The surface this binder covers has two parts: a sheet of strands, where hydrophobic side chains lie among arginines and loop aspartates, and a helical stretch near the end of the chain. It belongs to an FHA domain-containing protein from Gemmataceae, and a 93-residue minibinder meets it with the first two of its helices.

Target sequence: MRARLVSADGGPAIDLTKDMTLFGRDEDCDVRLEHKSVSKLHCVIVKTDGLLLLRDLGSTNGTRVNGQRVRRAALLPNDALAVANLKFVVKFGAELEKEDAEAGAKAKNDALAAQLRRNALPDVYPEPKTPKG

Starting binder: DEDDEDDEEELEELREMLEDMIESLMRMFKELVKSPSPKIPRILLDALIDFLEFLLDFIKSIIKRLSPKEAKELKPILKSIESLIKEIKKKIQ

Computed backbone of the complex, before any changes:
């Protein structure tokens, strides 16, 4: 599955070529974001065969999906992702595969989207006020 | 719309999705334990555990609403997730 983050701030696009992509200011991060608002180890995106999974790593300024601060979330195509102040639009699935034309991957992405509808089905937006549940 | 055909097709798609995710997470764990990097593996292993526990809770909540036949199809996935969580926790400790 091909996945990309398109910068909303005019920066270069980020291709998620690895299974796990670590974001942060630290030089050992896979995507090094040299902005002082970004934590050394800020968040990680895990790319599976049909889904992007995001986890904030205890960042100071937070990781947001569609304006909501999250500790973890499933990312859908066209979600707005903010790593501290740095804003991106998530791209994967059918829009990117238009160029590659792989029908099998499209079917899995559609099934995944149906099961994870609106990021609300699996409680992917943890509320900071109720970590105990 | 309690038609069994729609439920069976959705369940198969969910099962395939979950199997693919678990395979990917398992591969990521194996790659992390191969790397001798000292700084980052603990945080990434913790993230994998969190994702696996999230999936485990999600599947358990779904199983409660399924027939025994349908639940049987998801039980091997539960076992795979539980085994992987255990392996990762041993590596951390």
């Amino acid at each position: 599955m091909r996945a990309r983050l398109v910068s909303a701030d005019g920066g270069p696009a980020i291709d998620l070529t690895k299974d796990m992509t670590l974001f942060g200011r630290d030089e050992d991060c896979d995507v090094r974001l040299e902005h002082k608002s970004v934590s050394k180890l800020h968040c990680v995106i895990v790319k599976t065969d049909g889904l992007l999974l995001l986890r904030d790593l205890g960042s100071t300024n937070g990781t947001r999906v569609n304006g909501q601060r999250v500790r973890r979330a499933a990312l859908l195509p066209n979600d707005a992702l903010a790593v501290a102040n740095l804003k991106f639009v998530v791209k994967f699935g059918a829009e990117l595969e238009k160029e590659d034309a792989e029908a099998g991957a499209k079917a899995k992405n559609d099934a995944l989207a149906a099961q994870l509808r609106r990021n609300a089905l699996p409680d992917v937006y943890p509320e900071p006020k109720t970590p105990k549940g | 719309d309690e038609d069994d055909e729609d439920d069976e097709e959705e369940l198969e798609e969910l099962r395939e999705m979950l199997e693919d995710m678990i395979e990917s997470l398992m591969r990521m764990f194996k790659e992390l334990v191969k790397s001798p990097s000292p700084k980052i593996p603990r945080i990434l292993l913790d993230a994998l555990i969190d994702f696996l526990e999230f999936l485990l809770d999600f599947i358990k909540s779904i199983i409660k609403r399924l027939s025994p036949k349908e639940a049987k199809e998801l039980k091997p996935i539960l076992k795979s997730i539980e085994s992987l969580i255990k392996e990762i926790k041993k590596k951390i400790q």

Nothing here is measured: the structures are computed, and every effect on binding is a model's estimate. Each variant is built from, and compared with, the best design so far, called the incumbent.

## Variant 1: position 13

The first mutation is glutamate 13 to asparagine, at a site in the binder's first helix with no stable target contact. Grafting it onto the incumbent is predicted to loosen its grip. The variant has no reliable placement on the target. Losing a negative charge may matter, but the contacts offer no explanation.

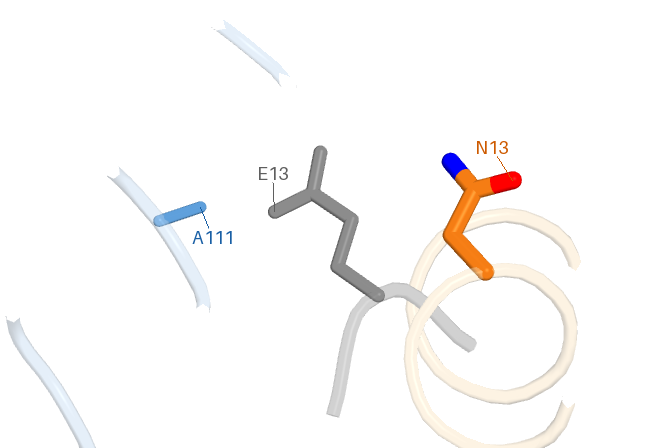
Glutamate 13 to asparagine near the target's Ala111, with the old side chain gray, the new one orange and the target blue. Throughout, dashed lines are the polar contacts of just the one model drawn; the text follows the consensus of the predictions, so the two can differ.

## Variant 2: positions 14, 17, 40 and 51

The mutations are leucine 14 to glutamine, methionine 17 to alanine, isoleucine 40 to valine and phenylalanine 51 to leucine. Leu14 has no lasting contact, Met17 rests on the target's Leu112, Ile40 on its Leu22, Asp28 and Leu41, and Phe51 on its Val46, Leu53, Leu54 and Arg55.

According to the structural model, the set decreases binding. Gln14 hydrogen-bonds to the target's Gln115, but Ala17 only grazes the surface, Val40 disengages and Leu51 keeps just the target's Val46 and Leu53. Shrinking several hydrophobic side chains together probably costs more than the new bond returns.

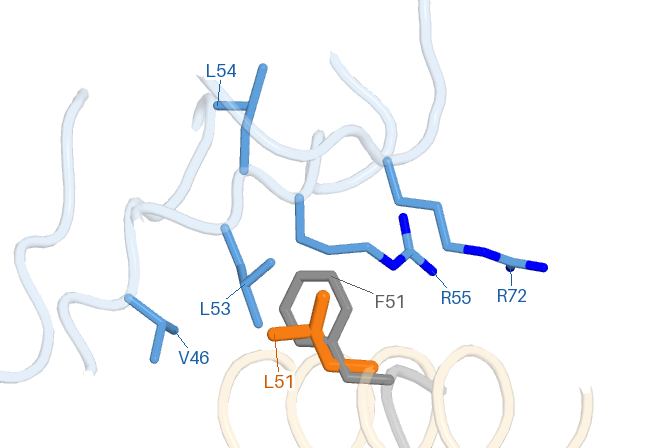
Phenylalanine 51 to leucine, with the target's Val46, Leu53, Leu54, Arg55 and Arg72.

## Variant 3: position 10

Glutamate 10 to arginine reverses a first-helix charge that has no regular partner on the target. One would expect this variant to bind more weakly than the incumbent. Its position on the target is uncertain. Repulsion from the target's nearby Arg118 is conceivable, though no contact demonstrates it.

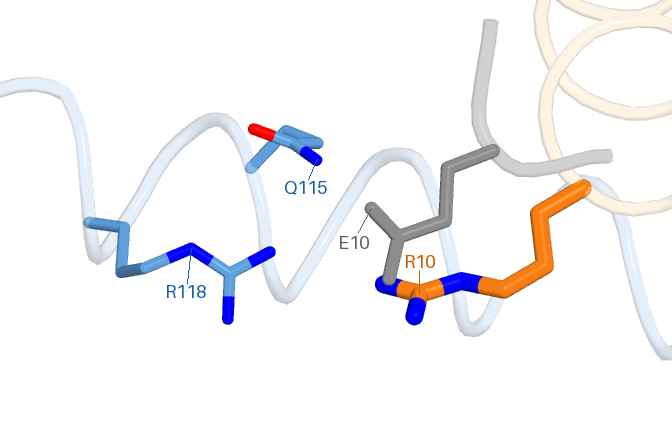
Glutamate 10 to arginine, with the target's Gln115 and Arg118.

## Variant 4: positions 21, 27, 28 and 43

This variant takes methionine 21 to glutamine, and arginine 27, methionine 28 and isoleucine 43 each to phenylalanine. Met21 lies against the target's Thr48 and Leu51, and Arg27 forms a salt bridge with its Asp19. Met28 covers the target's Asp19, Met20 and Val46, and Ile43 its Leu41 and Leu57.

Adding these mutations greatly loosens the predicted grip, and no dependable complex emerges. Rigid rings may crowd sites that suit aliphatic chains, while an ion pair also disappears, but the effects cannot be separated.

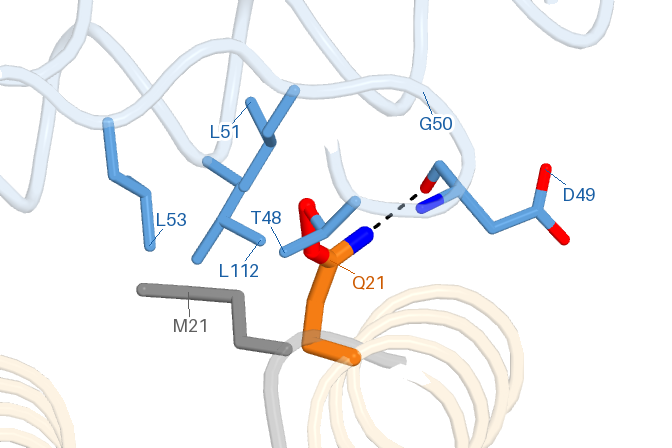
Methionine 21 to glutamine, with target residues including Thr48, Asp49 and Leu51.

## Variant 5: position 47

Alanine 47 to valine enlarges a second-helix residue that only brushes the target's Val44, Arg55 and Leu57. In the structural model, the mutation increases binding, and the variant becomes the incumbent.

Val47 sits against the target's Met20, Val44 and Arg55, its extra methyl groups presumably filling space that alanine leaves empty. Elsewhere, the binder's Ser24 gains a hydrogen bond to the target's Asp49, while its Arg27 loses the bridge to Asp19.

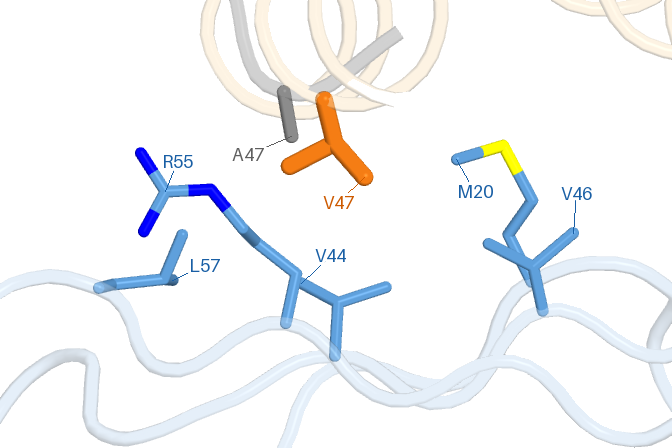
Alanine 47 to valine, with the target's Met20, Val44, Val46, Arg55 and Leu57.

## Variant 6: positions 18, 25 and 58

The mutations are leucine 18 to glycine, leucine 25 to asparagine and phenylalanine 58 to leucine. Leu18 skims the target's Leu112 and Leu25 its Val46 and Thr48, while Phe58 lies along its helix at Leu112, Gln115, Leu116 and Asn119.

Weaker binding than the incumbent's is expected. Gly18 loses contact, Asn25 hardly reaches the target's Thr48, and Leu58 retains only its Gln115 and Leu116. Less hydrophobic surface is a likely cause, and glycine may also destabilize the binder's helix.

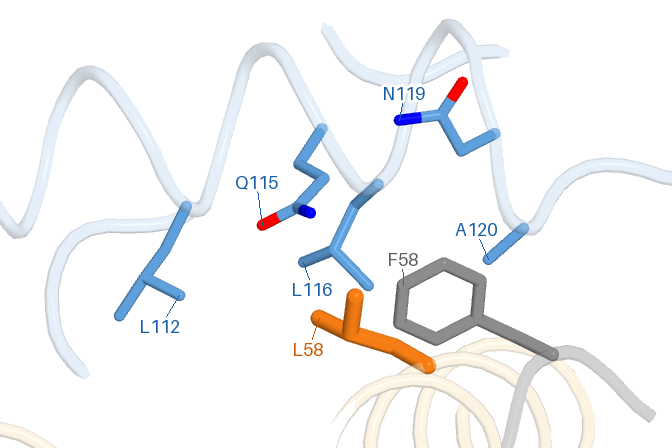
Phenylalanine 58 to leucine, with the target's Leu112, Gln115, Leu116, Asn119 and Ala120.

## Variant 7: positions 14, 20, 25 and 40

Here the binder takes leucine 14 to glutamate, aspartate 20 to tyrosine, leucine 25 to methionine and isoleucine 40 to valine. Ile40 rests on the target's Leu22 and Asp28. The others make glancing contacts: Leu14 with the target's Leu112 and Gln115, Asp20 with its Asp49, and Leu25 with its Val46 and Thr48.

Grafting these onto the incumbent leaves its predicted grip about the same, and they are not kept. Tyr20 settles on the target's Asp49 and Met25 grazes its Leu53, while Glu14 and Val40 have no stable partners. Small gains and losses may cancel.

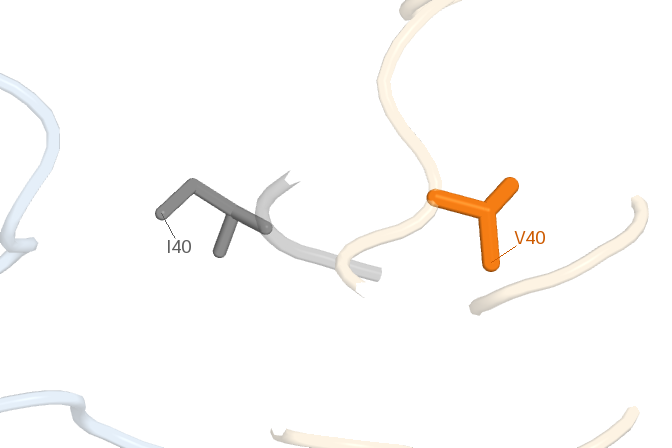
Isoleucine 40 to valine, with the old binder laid onto the new pose and no target residue close enough to draw.

## Variant 8: position 44

Leucine 44 to phenylalanine alters a second-helix residue resting on the target's Met20 and Val44. According to the model, binding is essentially unaffected, so the incumbent stays. The ring additionally reaches the target's Leu22, but the binder's Ile40 loses both that residue and the target's Asp28. The site seems to trade one contact for another.

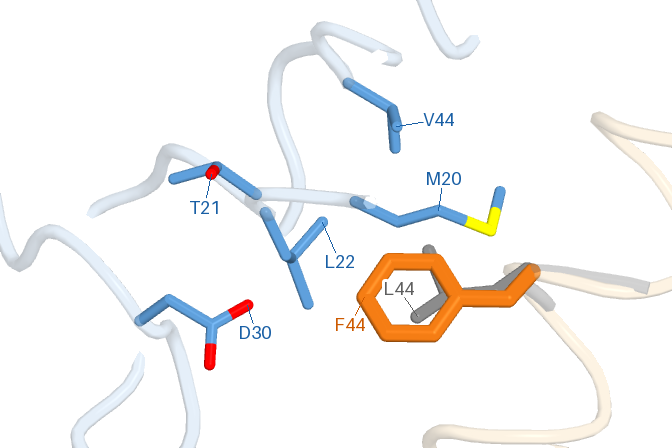
Leucine 44 to phenylalanine, with the target's Met20, Thr21, Leu22, Asp30 and Val44.

## Variant 9: positions 25, 44 and 55

Leucine 44 to phenylalanine returns, alongside leucine 25 to phenylalanine and leucine 55 to isoleucine. Leu44 contacts the target's Met20 and Val44, whereas Leu25 only brushes its Val46 and Thr48, and Leu55 its Leu116.

One would expect this variant to bind more tightly, and it becomes the incumbent. Phe25 lies on the target's Thr48 and Leu53, Phe44 spans its Met20, Thr21, Leu22 and Val44, and Ile55 has no steady contact. Since Phe44 alone changes little, the firmer packing at 25 is a plausible contributor, though its effect is not isolated.

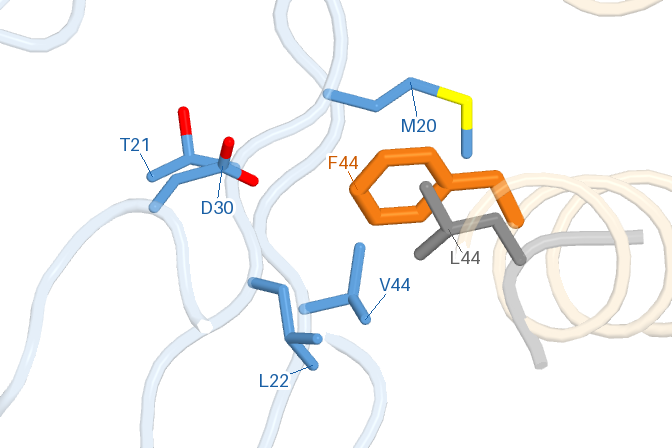
Leucine 44 to phenylalanine in this variant, with the target's Met20, Thr21, Leu22, Asp30 and Val44.

## Variant 10: positions 42, 44 and 50

The second helix receives arginine 42 to lysine, phenylalanine 44 to alanine and aspartate 50 to glutamine. Arg42 has no lasting contact, Phe44 covers the patch around the target's Met20 and Val44, and Asp50 forms salt bridges with its Arg55 and Arg72.

Together the mutations sharply loosen the computed grip, and the model cannot place the binder with confidence. Emptying a hydrophobic site and neutralizing the arginines' partner could each be responsible.

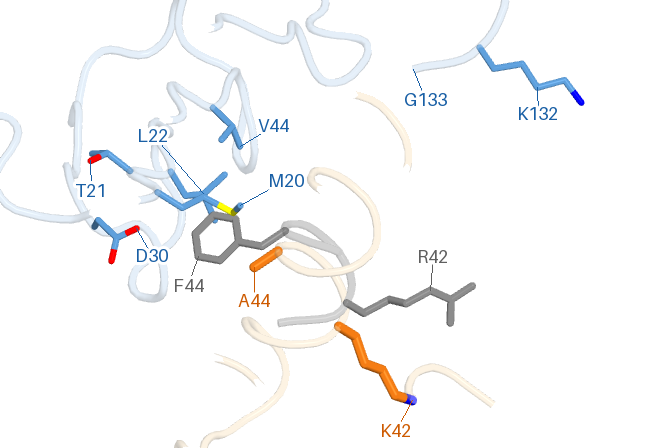
Phenylalanine 44 to alanine and arginine 42 to lysine, with target residues including Met20, Leu22 and Val44.

## Variant 11: positions 13, 14, 51 and 54

The mutations are glutamate 13 to aspartate, leucine 14 to glutamine, phenylalanine 51 to leucine and phenylalanine 54 to tryptophan. Neither Glu13 nor Leu14 has a stable partner. Phe51 contacts the target's Leu53, Leu54, Arg55 and Arg72, and Phe54 its Arg72, Leu116 and Asn119.

The structural model indicates increased binding, and this variant takes over as incumbent. Asp13 forms a salt bridge with the target's Lys108, and Gln14 a hydrogen bond with its Gln115. Leu51 rests on the target's Val46 and Leu53, while Trp54 reaches from its Arg72, Ala73 and Ala74 to Leu116 and Ala120.

The broad indole ring seems suited to joining sheet and helix, perhaps with room made by the smaller Leu51. Gln14 and Leu51 also appear in variant 2, so their value may depend on the accompanying mutations.

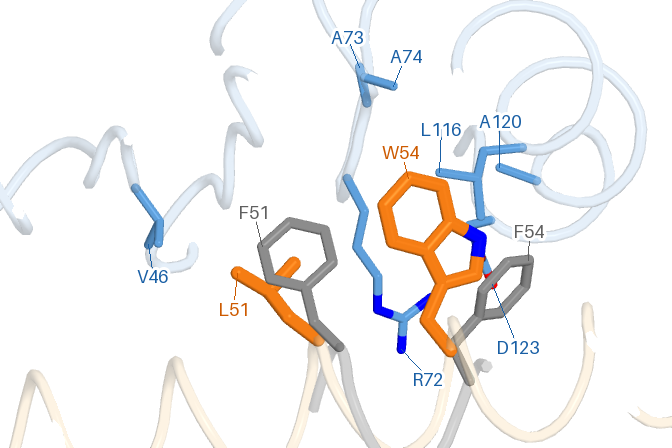
Phenylalanine 54 to tryptophan and phenylalanine 51 to leucine, with target residues including Val46, Arg72, Ala74 and Leu116.

## Variant 12: positions 21, 47, 51 and 55

This variant combines methionine 21 to leucine, valine 47 to alanine, leucine 51 to valine and isoleucine 55 to leucine. Met21 touches the target's Thr48, Val47 its Met20, Val44 and Arg55, and Leu51 its Val46 and Leu53. Ile55 skims its Leu53 and Leu116.

The variant is expected to bind far more weakly. Leu21 adds the target's Leu51, but Ala47 keeps only the target's Val44, Val51 only its Leu53, and Leu55 loses contact. The binder's Ser24 and Arg27 also release the target's Asp49. Hollowing out the center of the interface is the likely cause, consistent with variant 5.

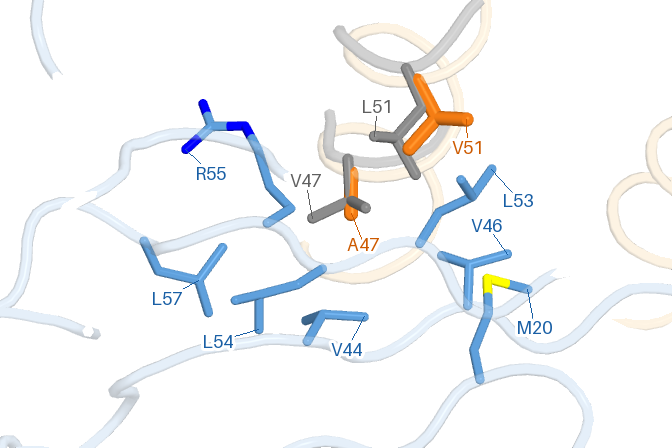
Valine 47 to alanine and leucine 51 to valine, with target residues including Met20, Val44, Val46 and Leu53.

## Variant 13: positions 10, 18 and 39

The mutations are glutamate 10 to lysine, leucine 18 to lysine and lysine 39 to phenylalanine. Glu10 grazes the target's Gln115, Leu18 rests on its Leu112, and Lys39 has no regular partner.

Grafting them onto the incumbent loosens its modelled grip. Phe39 finds the target's Leu41, but neither new lysine engages, and the binder's Asp13 and Gln14 lose their hold on the target's Lys108 and Gln115. As variant 3 also suggests, positive charge may be unwelcome beside the target's helix.

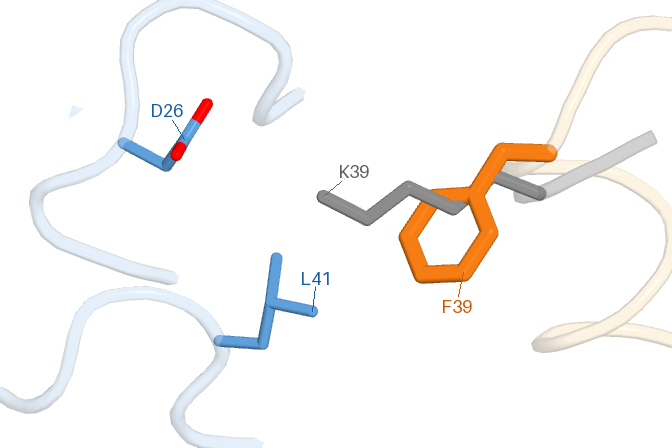
Lysine 39 to phenylalanine, with the target's Asp26 and Leu41.

## Variant 14: position 80

Serine 80 to threonine falls in the binder's third helix, out of contact with the target. According to the model, binding is practically unaffected, and the incumbent stays. Thr80 makes no contact either, which probably explains the result, although the binder's Ser24 loses its hydrogen bond to the target's Asp49.

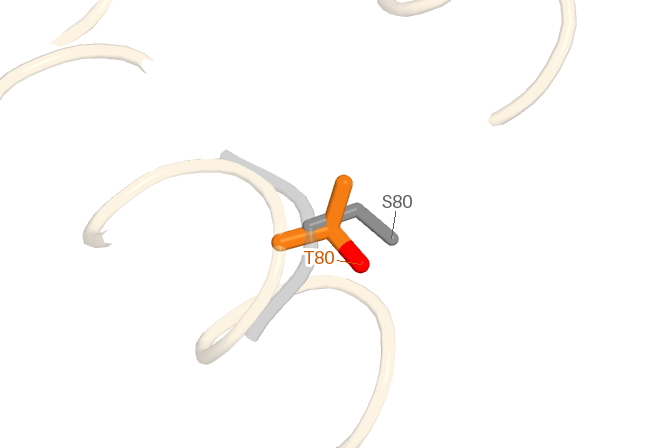
Serine 80 to threonine, with no target residue close enough to draw.

## Variant 15: position 39

Lysine 39 to arginine preserves the charge of a second-helix residue with no stable target contact. One would expect about the same binding as the incumbent's, and the mutation is not kept. Arg39 just reaches the target's Asp28 without forming a salt bridge, apparently too slight a contact to matter. The binder's Ser24 again loses its hydrogen bond.

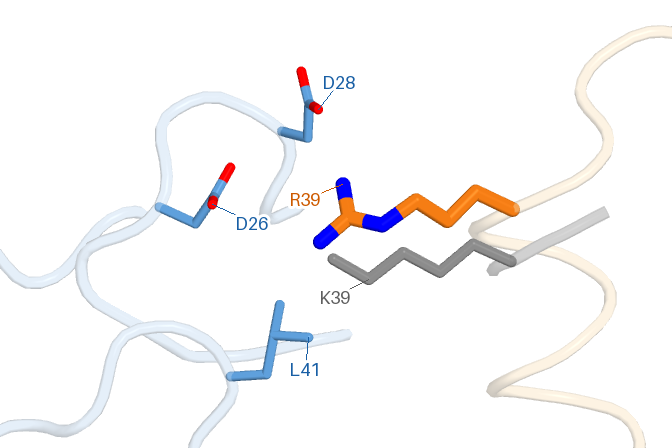
Lysine 39 to arginine, with the target's Asp26, Asp28 and Leu41.

## Variant 16: positions 43, 50, 58 and 61

The mutations are isoleucine 43 to valine, aspartate 50 to arginine, phenylalanine 58 to histidine and serine 61 to aspartate. Ile43 rests on the target's Leu41 and Leu57, and Asp50 pairs with its Arg55 and Arg72. Phe58 lies along the target's helix from Leu112 to Asn119, which Ser61 brushes.

The set is predicted to loosen the grip severely, and no trustworthy arrangement is found. Arg50 would face the target's arginines, making repulsion a likely factor, though poorer packing at 43 and 58 may contribute.

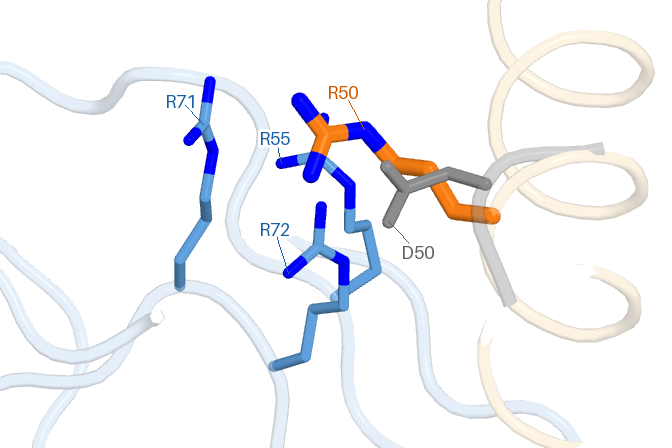
Aspartate 50 to arginine, with the variant laid onto the earlier design's pose beside the target's Arg55, Arg71 and Arg72.

## The resulting design

The best design is variant 11, which also carries the mutations of variants 5 and 9. Its interface is modelled with confidence, and it is predicted to bind far better than the starting binder.

Final binder: DEDDEDDEEELEDQREMLEDMIESFMRMFKELVKSPSPKIPRIFLDVLIDLLEWILDFIKSIIKRLSPKEAKELKPILKSIESLIKEIKKKIQ

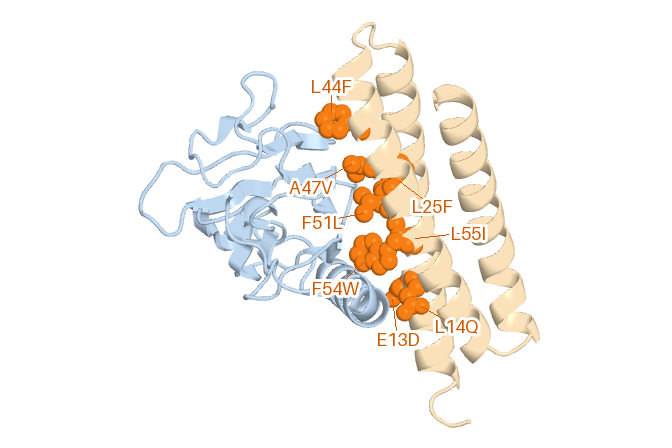
The whole final complex, with the target pale blue, the binder pale orange and the side chains that differ from the start as orange spheres.

## What the target favors

The predictions favor a well-filled hydrophobic face over the target's Met20, Val44, Val46 and Leu53. On the binder, this means valine rather than alanine at 47, the one gain traced to a single mutation, with leucine or phenylalanine at 44 and 51. Phe25, Met21, Met28 and Ile43 extend that face. Large aromatics, Trp54 and Phe58, appear to suit the junction with the target's helix, and Leu18 covers its Leu112.

Among the charges, the predictions favor the binder's Asp50 opposite the target's Arg55 and Arg72, since both variants that replace it fare far worse, albeit with other mutations present. At the rim, the binder's Asp13 and Gln14 complement the target's Lys108 and Gln115, and its Ser24 and Arg27 meet Asp49, although the serine's bond seems dispensable.

The changes to avoid, by these predictions, are shrinking the central hydrophobic side chains together, removing the negative charge at binder position 13 or 50, and adding positive charge at 10 or 18. Conservative swaps at 39 and 80 offer little computed benefit.